The nanobody covered a largely helical surface of a YcfA-like protein from Actinomycetota. One helical stretch presented arginines beside a glycine and a leucine, another mixed acidic and aliphatic side chains, and a strand glutamate and nearby loops completed the site.

Target sequence: MPIDYPSMKASDLIRILRGLGYEIDRAKGSHKRMKAKGRPPLTFAFHDGQNVPPGLVKKILTKDIGLSEEDIRDILGQK

Starting nanobody: QVQLVESGGGMVQPGGSLRLSCAASGFPIGDYNMSWVRRAPGKGPEWVSTILSVTGATYYADSVKGRFTISRDNAKNTLYLQMNSLKPEDTALYYCARAYYIRPGKMGFDHWGQGTQVTVSS

In silico complex, binder last:
Amino acid sequence: MPIDYPSMKASDLIRILRGLGYEIDRAKGSHKRMKAKGRPPLTFAFHDGQNVPPGLVKKILTKDIGLSEEDIRDILGQK
Amino acid sequence: QVQLVESGGGMVQPGGSLRLSCAASGFPIGDYNMSWVRRAPGKGPEWVSTILSVTGATYYADSVKGRFTISRDNAKNTLYLQMNSLKPEDTALYYCARAYYIRPGKMGFDHWGQGTQVTVSS
């Protein structure tokens, strides 16, 4: 089954990233830097309550973090 | 400061039930994946159960599936483990842990409580 990448609130994305071991290391306004042991650091800039579009969610999880489809199914609780 | 405090352990006969609690402070429990992990005498840690932050999906080790139920109350900042049909093999120190995903079949834990002892004996 292909992964369903819905639009989500920035707060939901942060919860997903915390589930991967990320924590906010530095924040200024909407800009957040997140770090996790054994994973690449992330920078993202979303306003409070902003929806993150599906393409950006996919890019972050697949390209920026480097997760496989199996990893993503596990962390999103899909199938 | 992140703190996890387990309670509700005790001595129970086989077939009995216990409900464990884990009071969290320093972070909102609903923002993190949370797990129960147990450590039997002379053994390393064994993962028991996890509840995912965003979806609320629950997962269980095969050895406890159908007998144990993980849940949480975000308003009380508390994690629970309902343990039914307890067996002598469930005897262990039970820890609440803040969890993160590593890879299929592998979780990591960045904060632990001190544990609560569960003893199942005739």
């Amino acid at each position: 089954m292909p992964i369903d990448y819905p639009s989500m609130k920035a707060s939901d994305l942060i919860r997903i990233l915390r589930g991967l071991g990320y924590e906010i290391d530095r924040a200024k306004g909407s800009h957040k830097r997140m770090k996790a042991k054994g994973r690449p650091p992330l920078t993202f800039a979303f306003h409070d309550g902003q929806n993150v579009p599906p393409g950006l969610v996919k890019k972050i999880l697949t390209k920026d973090i480097g997760l496989s489809e199996e990893d993503i199914r596990d962390i999103l609780g899909q199938k | 400061q992140v703190q996890l405090v387990e309670s509700g352990g005790g001595m129970v006969q086989p077939g009995g039930s216990l409900r464990l609690s884990c009071a969290a402070s320093g972070f909102p429990i609903g923002d993190y994946n949370m797990s129960w992990v147990r450590r039997a005498p002379g053994k390393g840690p064994e993962w028991v159960s996890t509840i995912l932050s965003v979806t609320g999906a629950t997962y269980y080790a095969d050895s406890v599936k159908g007998r144990f139920t993980i849940s949480r109350d975000n308003a009380k900042n508390t994690l629970y483990l309902q343990m039914n049909s307890l067996k002598p093999e469930d005897t262990a120190l039970y820890y609440c842990a803040r969890a993160y995903y590593i890879r299929p079949g592998k979780m990591g834990f960045d904060h632990w409580g001190q544990g609560t002892q569960v003893t199942v004996s005739s």

All structures and binding effects described here were computed, and none was measured. Residues are numbered sequentially along each chain, without an antibody scheme. Each mutant was made from the baseline, the best design up to that point.

Y101F+P104L made predicted binding much weaker. In the binder's CDR3, Tyr101 had lain against target Leu20 and Ile75 and hydrogen-bonded to Asp71 and Asp74, while Pro104 rested on target Glu70. Phenylalanine lacks the hydroxyl that can donate to a carboxylate, a plausible cost, but the mutant could not be placed reliably and neither mutation was tested alone.

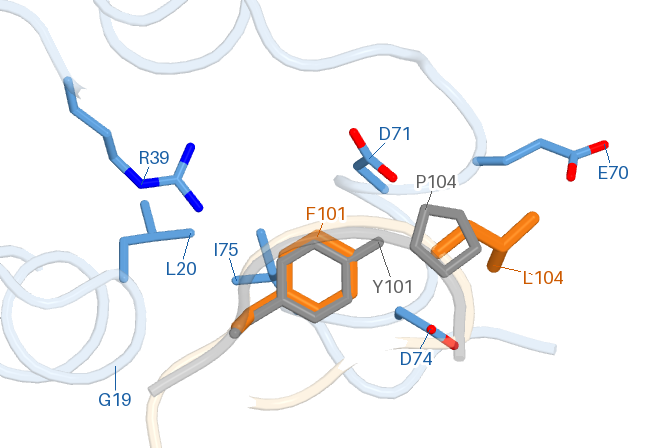
Y101F+P104L near target Glu70, Asp71 and Asp74, with old side chains gray, new ones orange and target residues blue. These views use one predicted model apiece and draw its polar contacts as dashes; the text goes by what most predictions agree on, which may be fewer bonds.

With D31E+R103G, predicted affinity fell. Asp31 in CDR1 had formed salt bridges with target Arg15 and Arg18; the longer glutamate kept the charge but only packed against Arg15. Binder position 103 grazed target Asp71 before and after, and new hydrogen bonds from Gly30 and Ser53 to target Arg15 apparently did not compensate.

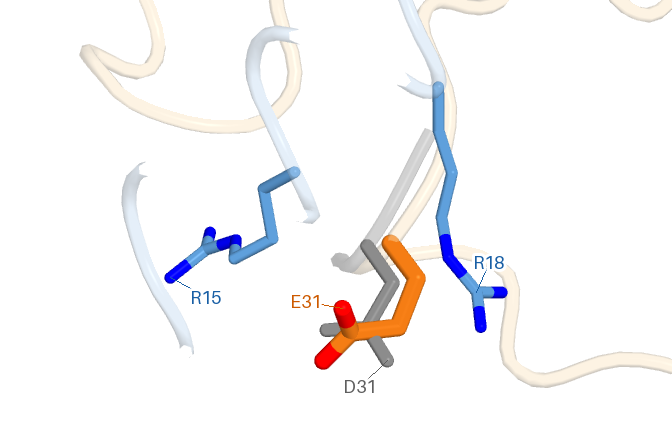
D31E beside target Arg15 and Arg18.

D31Y+Y32W+S53W was expected to hurt binding severely. It removed the charge of Asp31, replaced the Tyr32 that hydrogen-bonded to target Arg18 and Glu23, and enlarged CDR2 Ser53 beside target Arg15. No dependable complex emerged, so lost polar pairing and crowding remained conjectures.

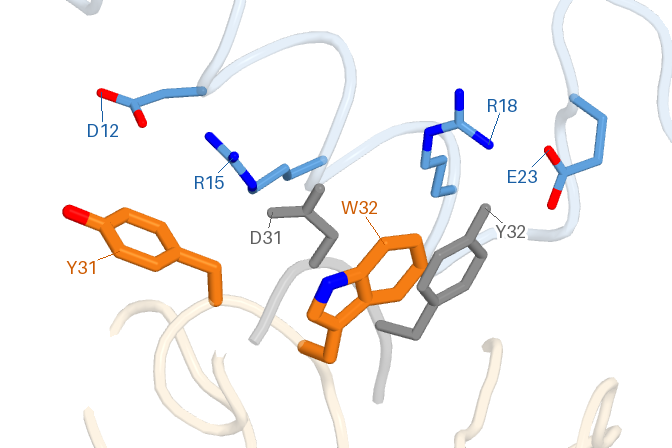
D31Y+Y32W with target Asp12, Arg15, Arg18 and Glu23.

A99Y+P104A lowered predicted affinity sharply. In CDR3, Ala104 still met target Glu70 and added a backbone hydrogen bond to Asp71, whereas Tyr99 only brushed target Gly19. Binder Tyr32 lost its hydrogen bond to target Arg18. Added bulk or the loss of proline's rigidity may have disturbed the loop.

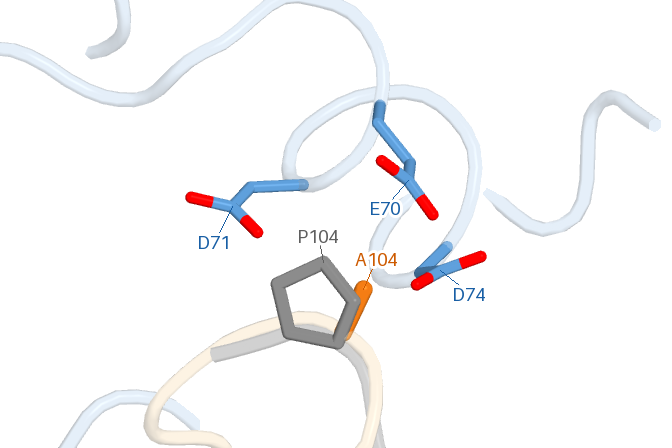
P104A near target Glu70, Asp71 and Asp74.

For Y32E+L52D, predicted binding was far weaker, and no reliable binding geometry was found. Carboxylates replaced an aromatic ring lying against target Glu23 and a CDR2 leucine close to target Asp74 and Ile75, so charge repulsion was plausible at either site.

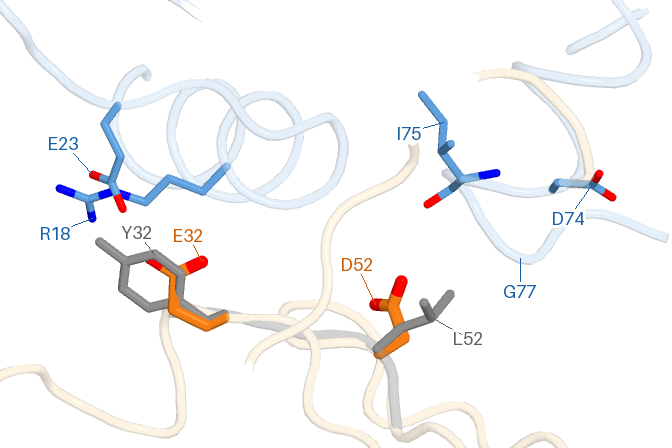
Y32E+L52D laid onto the earlier design's pose, near target Arg18, Glu23, Asp74 and Ile75.

L52M+Y101K caused a steep fall in predicted affinity and left the binder's placement uncertain. Although lysine might seem suited to target Asp71 and Asp74, it could probably not reproduce the broad packing of the tyrosine ring against target Leu20 and Ile75. The effect of methionine at the lightly contacting binder position 52 was not separable.

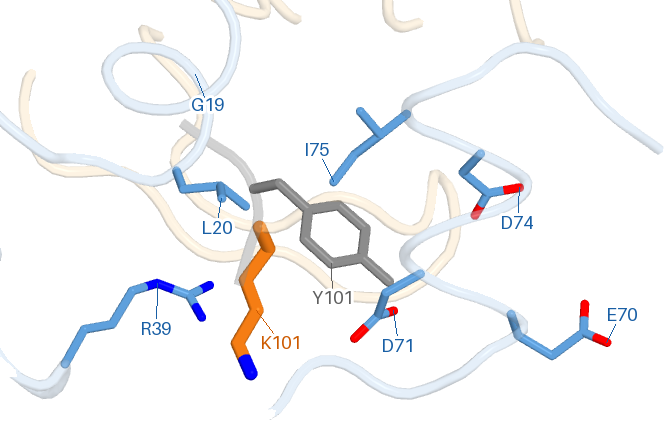
Y101K among target Leu20, Asp71, Asp74 and Ile75.

N33Y+L52I made predicted binding stronger, and both mutations entered the baseline. Asn33 in CDR1 had scarcely reached target Gly19, whereas Tyr33 packed against it. Glycine leaves the backbone accessible to a flat ring, which may explain the gain. Ile52 kept leucine's glancing contacts with target Asp74, Ile75 and Gly77, though it too could have contributed.

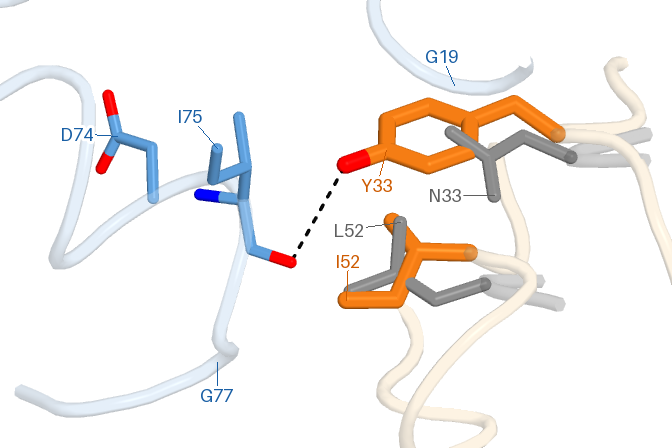
N33Y+L52I with target Gly19, Asp74, Ile75 and Gly77.

I52R+V54A+Y100F was expected to hurt binding greatly. Val54 had packed against target Ile16, and Tyr100 against target Leu20 and Gly21. The mutant bound differently in the model, with Arg52 salt-bridged to target Asp4, Ala54 against the same residue and Phe100 on target Lys9. These contacts appeared to be a poor substitute for the original site.

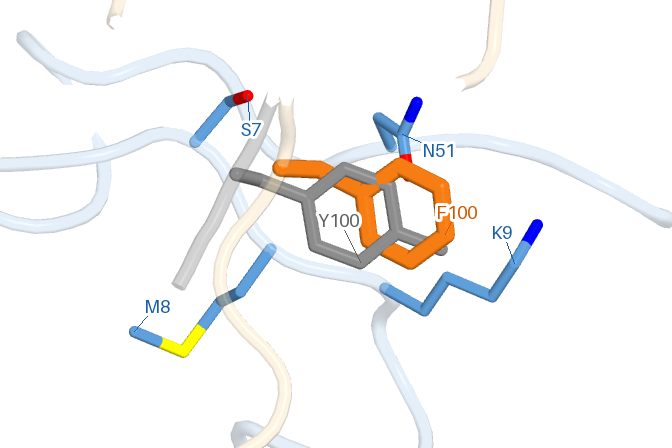
Y100F near target Ser7, Met8, Lys9 and Asn51, with the old binder laid onto the new pose.

Predicted affinity for D31I+S53F was much lower. Isoleucine could not retain the salt bridge from Asp31 to target Arg18, and phenylalanine introduced nonpolar bulk where serine had skirted target Arg15. Both seemed ill suited to this charged patch, although no trustworthy structure showed the consequences.

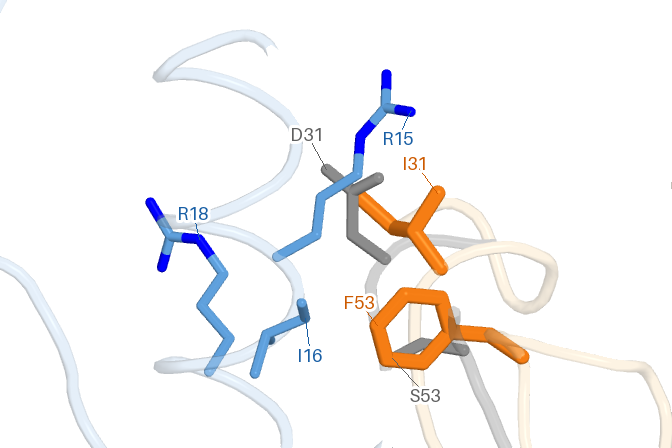
D31I+S53F near target Arg15, Ile16 and Arg18.

With G30S+A57T+Y100F, predicted affinity rose, and the mutant became the baseline. Unlike alanine, Thr57 in CDR2 engaged target Gly77 through packing and a hydrogen bond to its backbone, and binder Tyr59 gained a bond to the backbone of target Asp74. Ser30 remained marginal to target Arg15. Phe100 preserved the packing on target Leu20 and Gly21, suggesting that a hydroxyl was dispensable there.

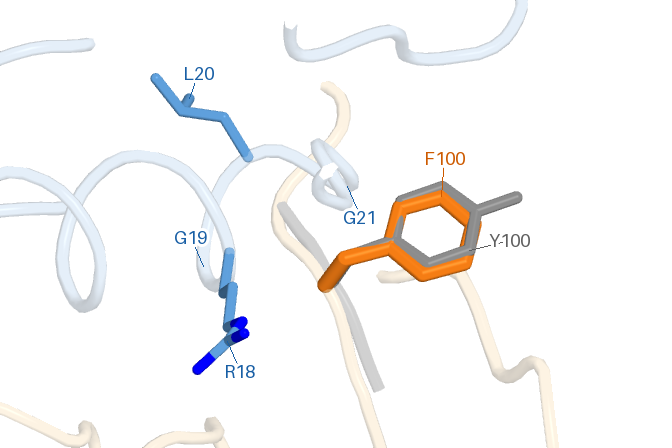
Y100F beside target Arg18, Gly19, Leu20 and Gly21.

S53Q+P104Y weakened predicted binding markedly. Gln53 kept serine's hydrogen bond to the backbone of target Arg15 and added packing, but Tyr104 traded proline's contact with target Glu70 for a backbone bond to Asp71. The salt bridge between binder Arg98 and target Glu23 also disappeared, so losses in CDR3 may have outweighed the gains.

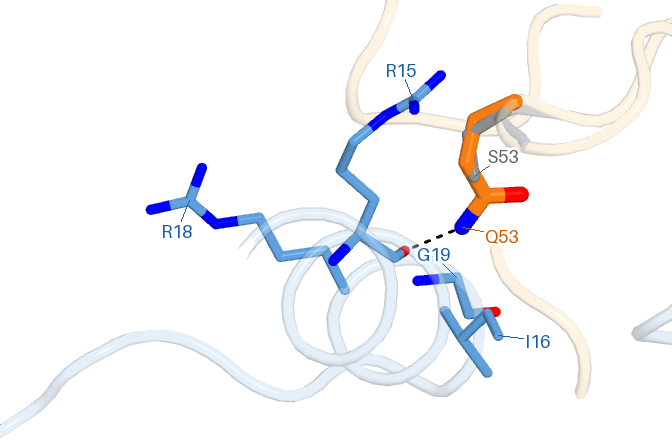
S53Q with target Arg15, Ile16, Arg18 and Gly19.

Y59T+Y101N was expected to hurt substantially and yielded no convincing complex. Threonine was probably too short to reach the backbone of target Asp74 as Tyr59 had. Asparagine at binder position 101 could still form hydrogen bonds, but lacked the ring that had covered target Leu20 and Ile75.

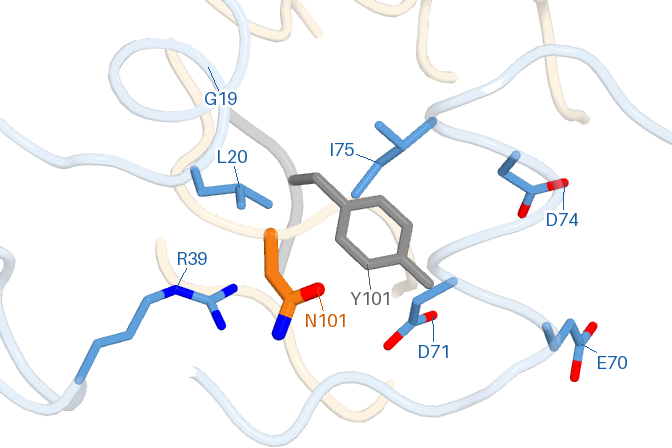
Y101N among target Leu20, Asp71, Asp74 and Ile75.

After S53A+I102E, predicted affinity dropped steeply. Ala53 touched target Arg15 but could no longer donate a side-chain hydrogen bond to its backbone. Glu102 retained isoleucine's backbone bond to target Arg39 without gaining a salt bridge, and its charge may have been unwelcome in a loop facing the target's acidic helix.

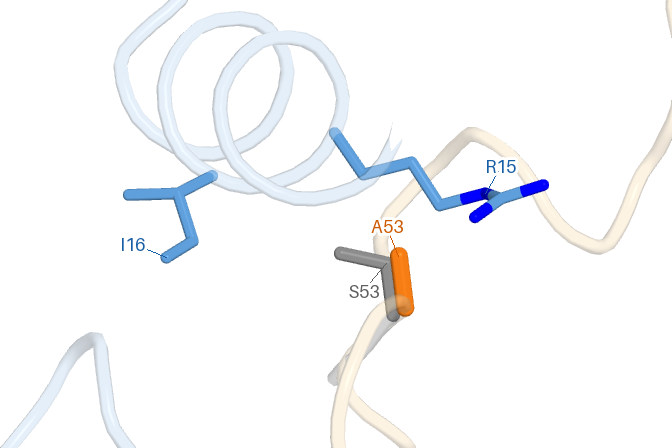
S53A beside target Arg15 and Ile16.

S30E+V54W gave weaker predicted binding. Glu30 turned a slight contact with target Arg15 into a salt bridge, but Trp54 lost valine's packing on target Ile16, and Tyr33 lost a hydrogen bond to the backbone of target Ile75. The large indole may have fitted poorly where valine had sat.

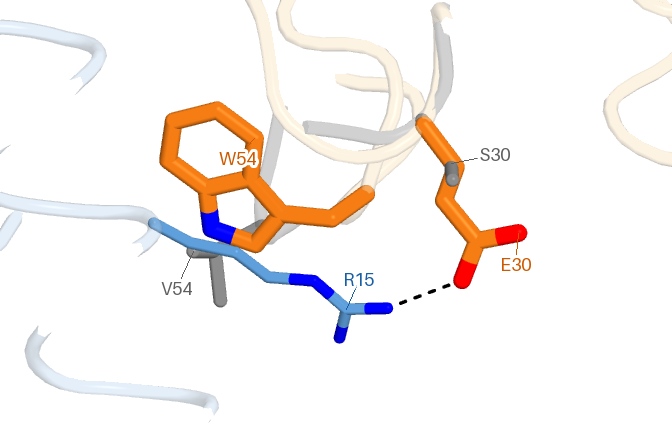
S30E+V54W at target Arg15, with the old binder laid onto the new pose.

For S53D+Y101W, predicted affinity fell a long way, and the binder's position was unresolved. Aspartate lacks the donor that Ser53 had offered the backbone of target Arg15. Tryptophan remained aromatic, but its shape and donor position may not have matched target Asp71 and Asp74 as tyrosine's did.

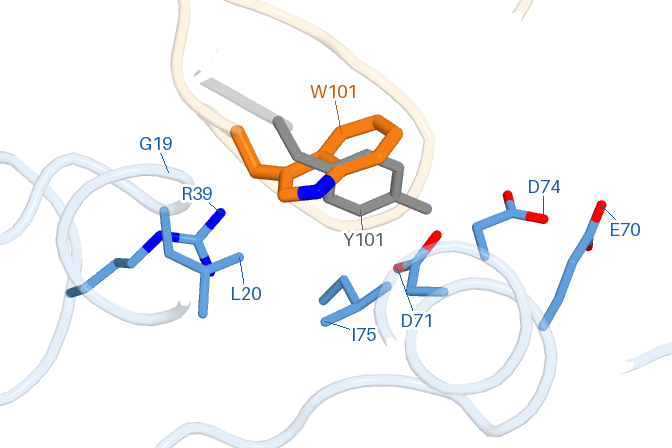
Y101W among target Leu20, Asp71, Asp74 and Ile75.

I52F+T58I was expected to help and was carried into the baseline. Ile52 had come to pack against target Leu76; in the mutant, binder Thr55 did so, while Phe52 only skimmed target Asp74 and Ile75. Binder position 58 made no persistent contact in either form. Tyr33 and Tyr59 lost hydrogen bonds to the target backbone, and Thr57 its packing on target Gly77, so the contacts did not explain the improvement.

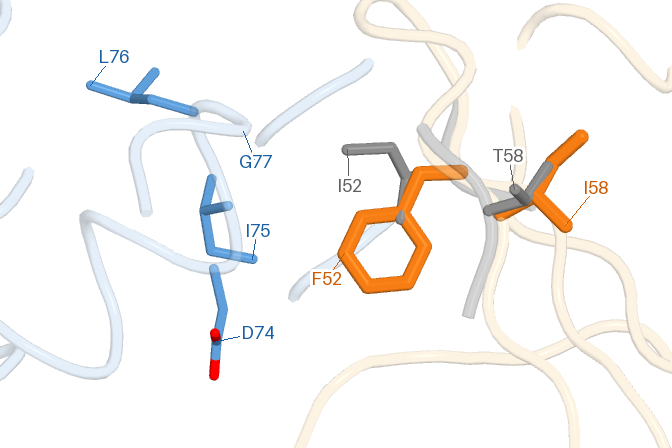
I52F+T58I with target Asp74, Ile75, Leu76 and Gly77.

D31E+T57A+I102V left predicted binding much weaker. Glu31 kept the salt bridge to target Arg15 but not to Arg18, which gained a hydrogen bond from binder Tyr32. Ala57 gave up a faint contact with target Gly77, and Val102 preserved the backbone bond to target Arg39. Glutamate again seemed a poorer match for the arginine pair.

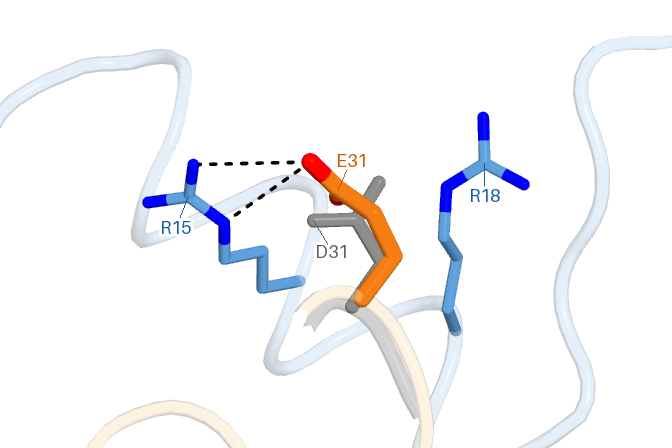
D31E near target Arg15 and Arg18.

D31L+I102M greatly reduced predicted affinity, with no credible arrangement of the complex. Leucine resembles aspartate in shape but cannot form its salt bridges with target Arg15 and Arg18. Because Ile102 had bonded to target Arg39 through its backbone, the lost charge was the likelier cause, though it was not isolated.

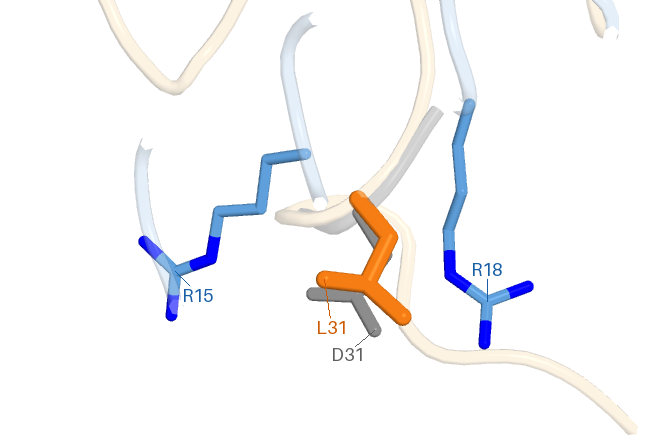
D31L beside target Arg15 and Arg18.

With D31E+V54A, predicted binding was far weaker. Here Glu31 bridged to target Arg18 but only packed against Arg15, and Ala54 lost valine's contacts with target Asp12 and Ile16. Binder Phe52 gained packing on target Ile16 and binder Asp110 no longer lay near the like-charged target Glu23, apparently without offsetting those losses.

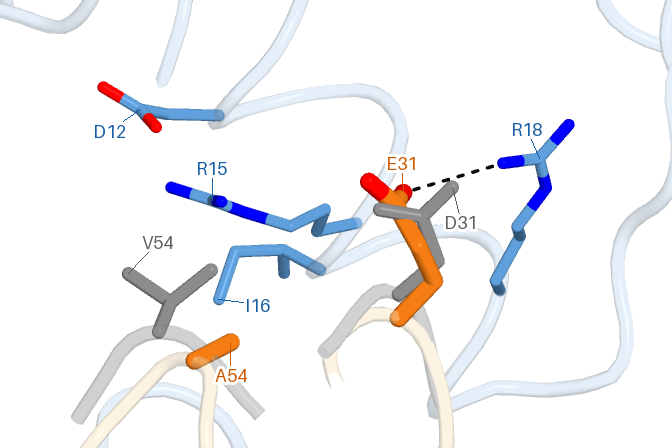
D31E+V54A with target Asp12, Arg15, Ile16 and Arg18.

The best design overall was the baseline reached with I52F+T58I, which carried G30S+N33Y+L52F+A57T+T58I+Y100F relative to the start. Its predicted binding was much stronger than that of the starting nanobody, and its interface was modelled with confidence.

Final nanobody: QVQLVESGGGMVQPGGSLRLSCAASGFPISDYYMSWVRRAPGKGPEWVSTIFSVTGTIYYADSVKGRFTISRDNAKNTLYLQMNSLKPEDTALYYCARAFYIRPGKMGFDHWGQGTQVTVSS

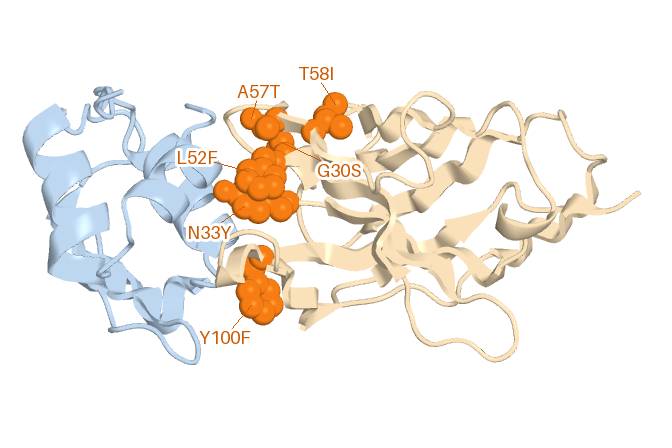
The final complex, with the target pale blue, the binder pale orange and side chains that differ from the start as orange spheres.

Taken together, the predictions favored a binder anchored by Asp31 and Tyr101. The short carboxylate paired with target Arg15 and Arg18. The tyrosine combined packing on target Leu20 and Ile75 with hydrogen bonds to Asp71 and Asp74, while its backbone bonded to target Gly19 and Arg39. Every mutant that replaced either anchor, even conservatively, had weaker predicted binding, although each also carried other mutations.

Around these anchors, the predictions favored Tyr32 and Arg98 facing target Glu23, aromatic rings at binder positions 33 and 100 over target Gly19 and Gly21, a compact Val54 on target Ile16, a small hydrogen-bonding Ser53, and Pro104 against target Glu70. They disfavored mutants with charge at binder position 52, bulk at 53, or a much larger or smaller side chain at 54, and a new salt bridge was no assurance of higher predicted affinity when existing packing was lost.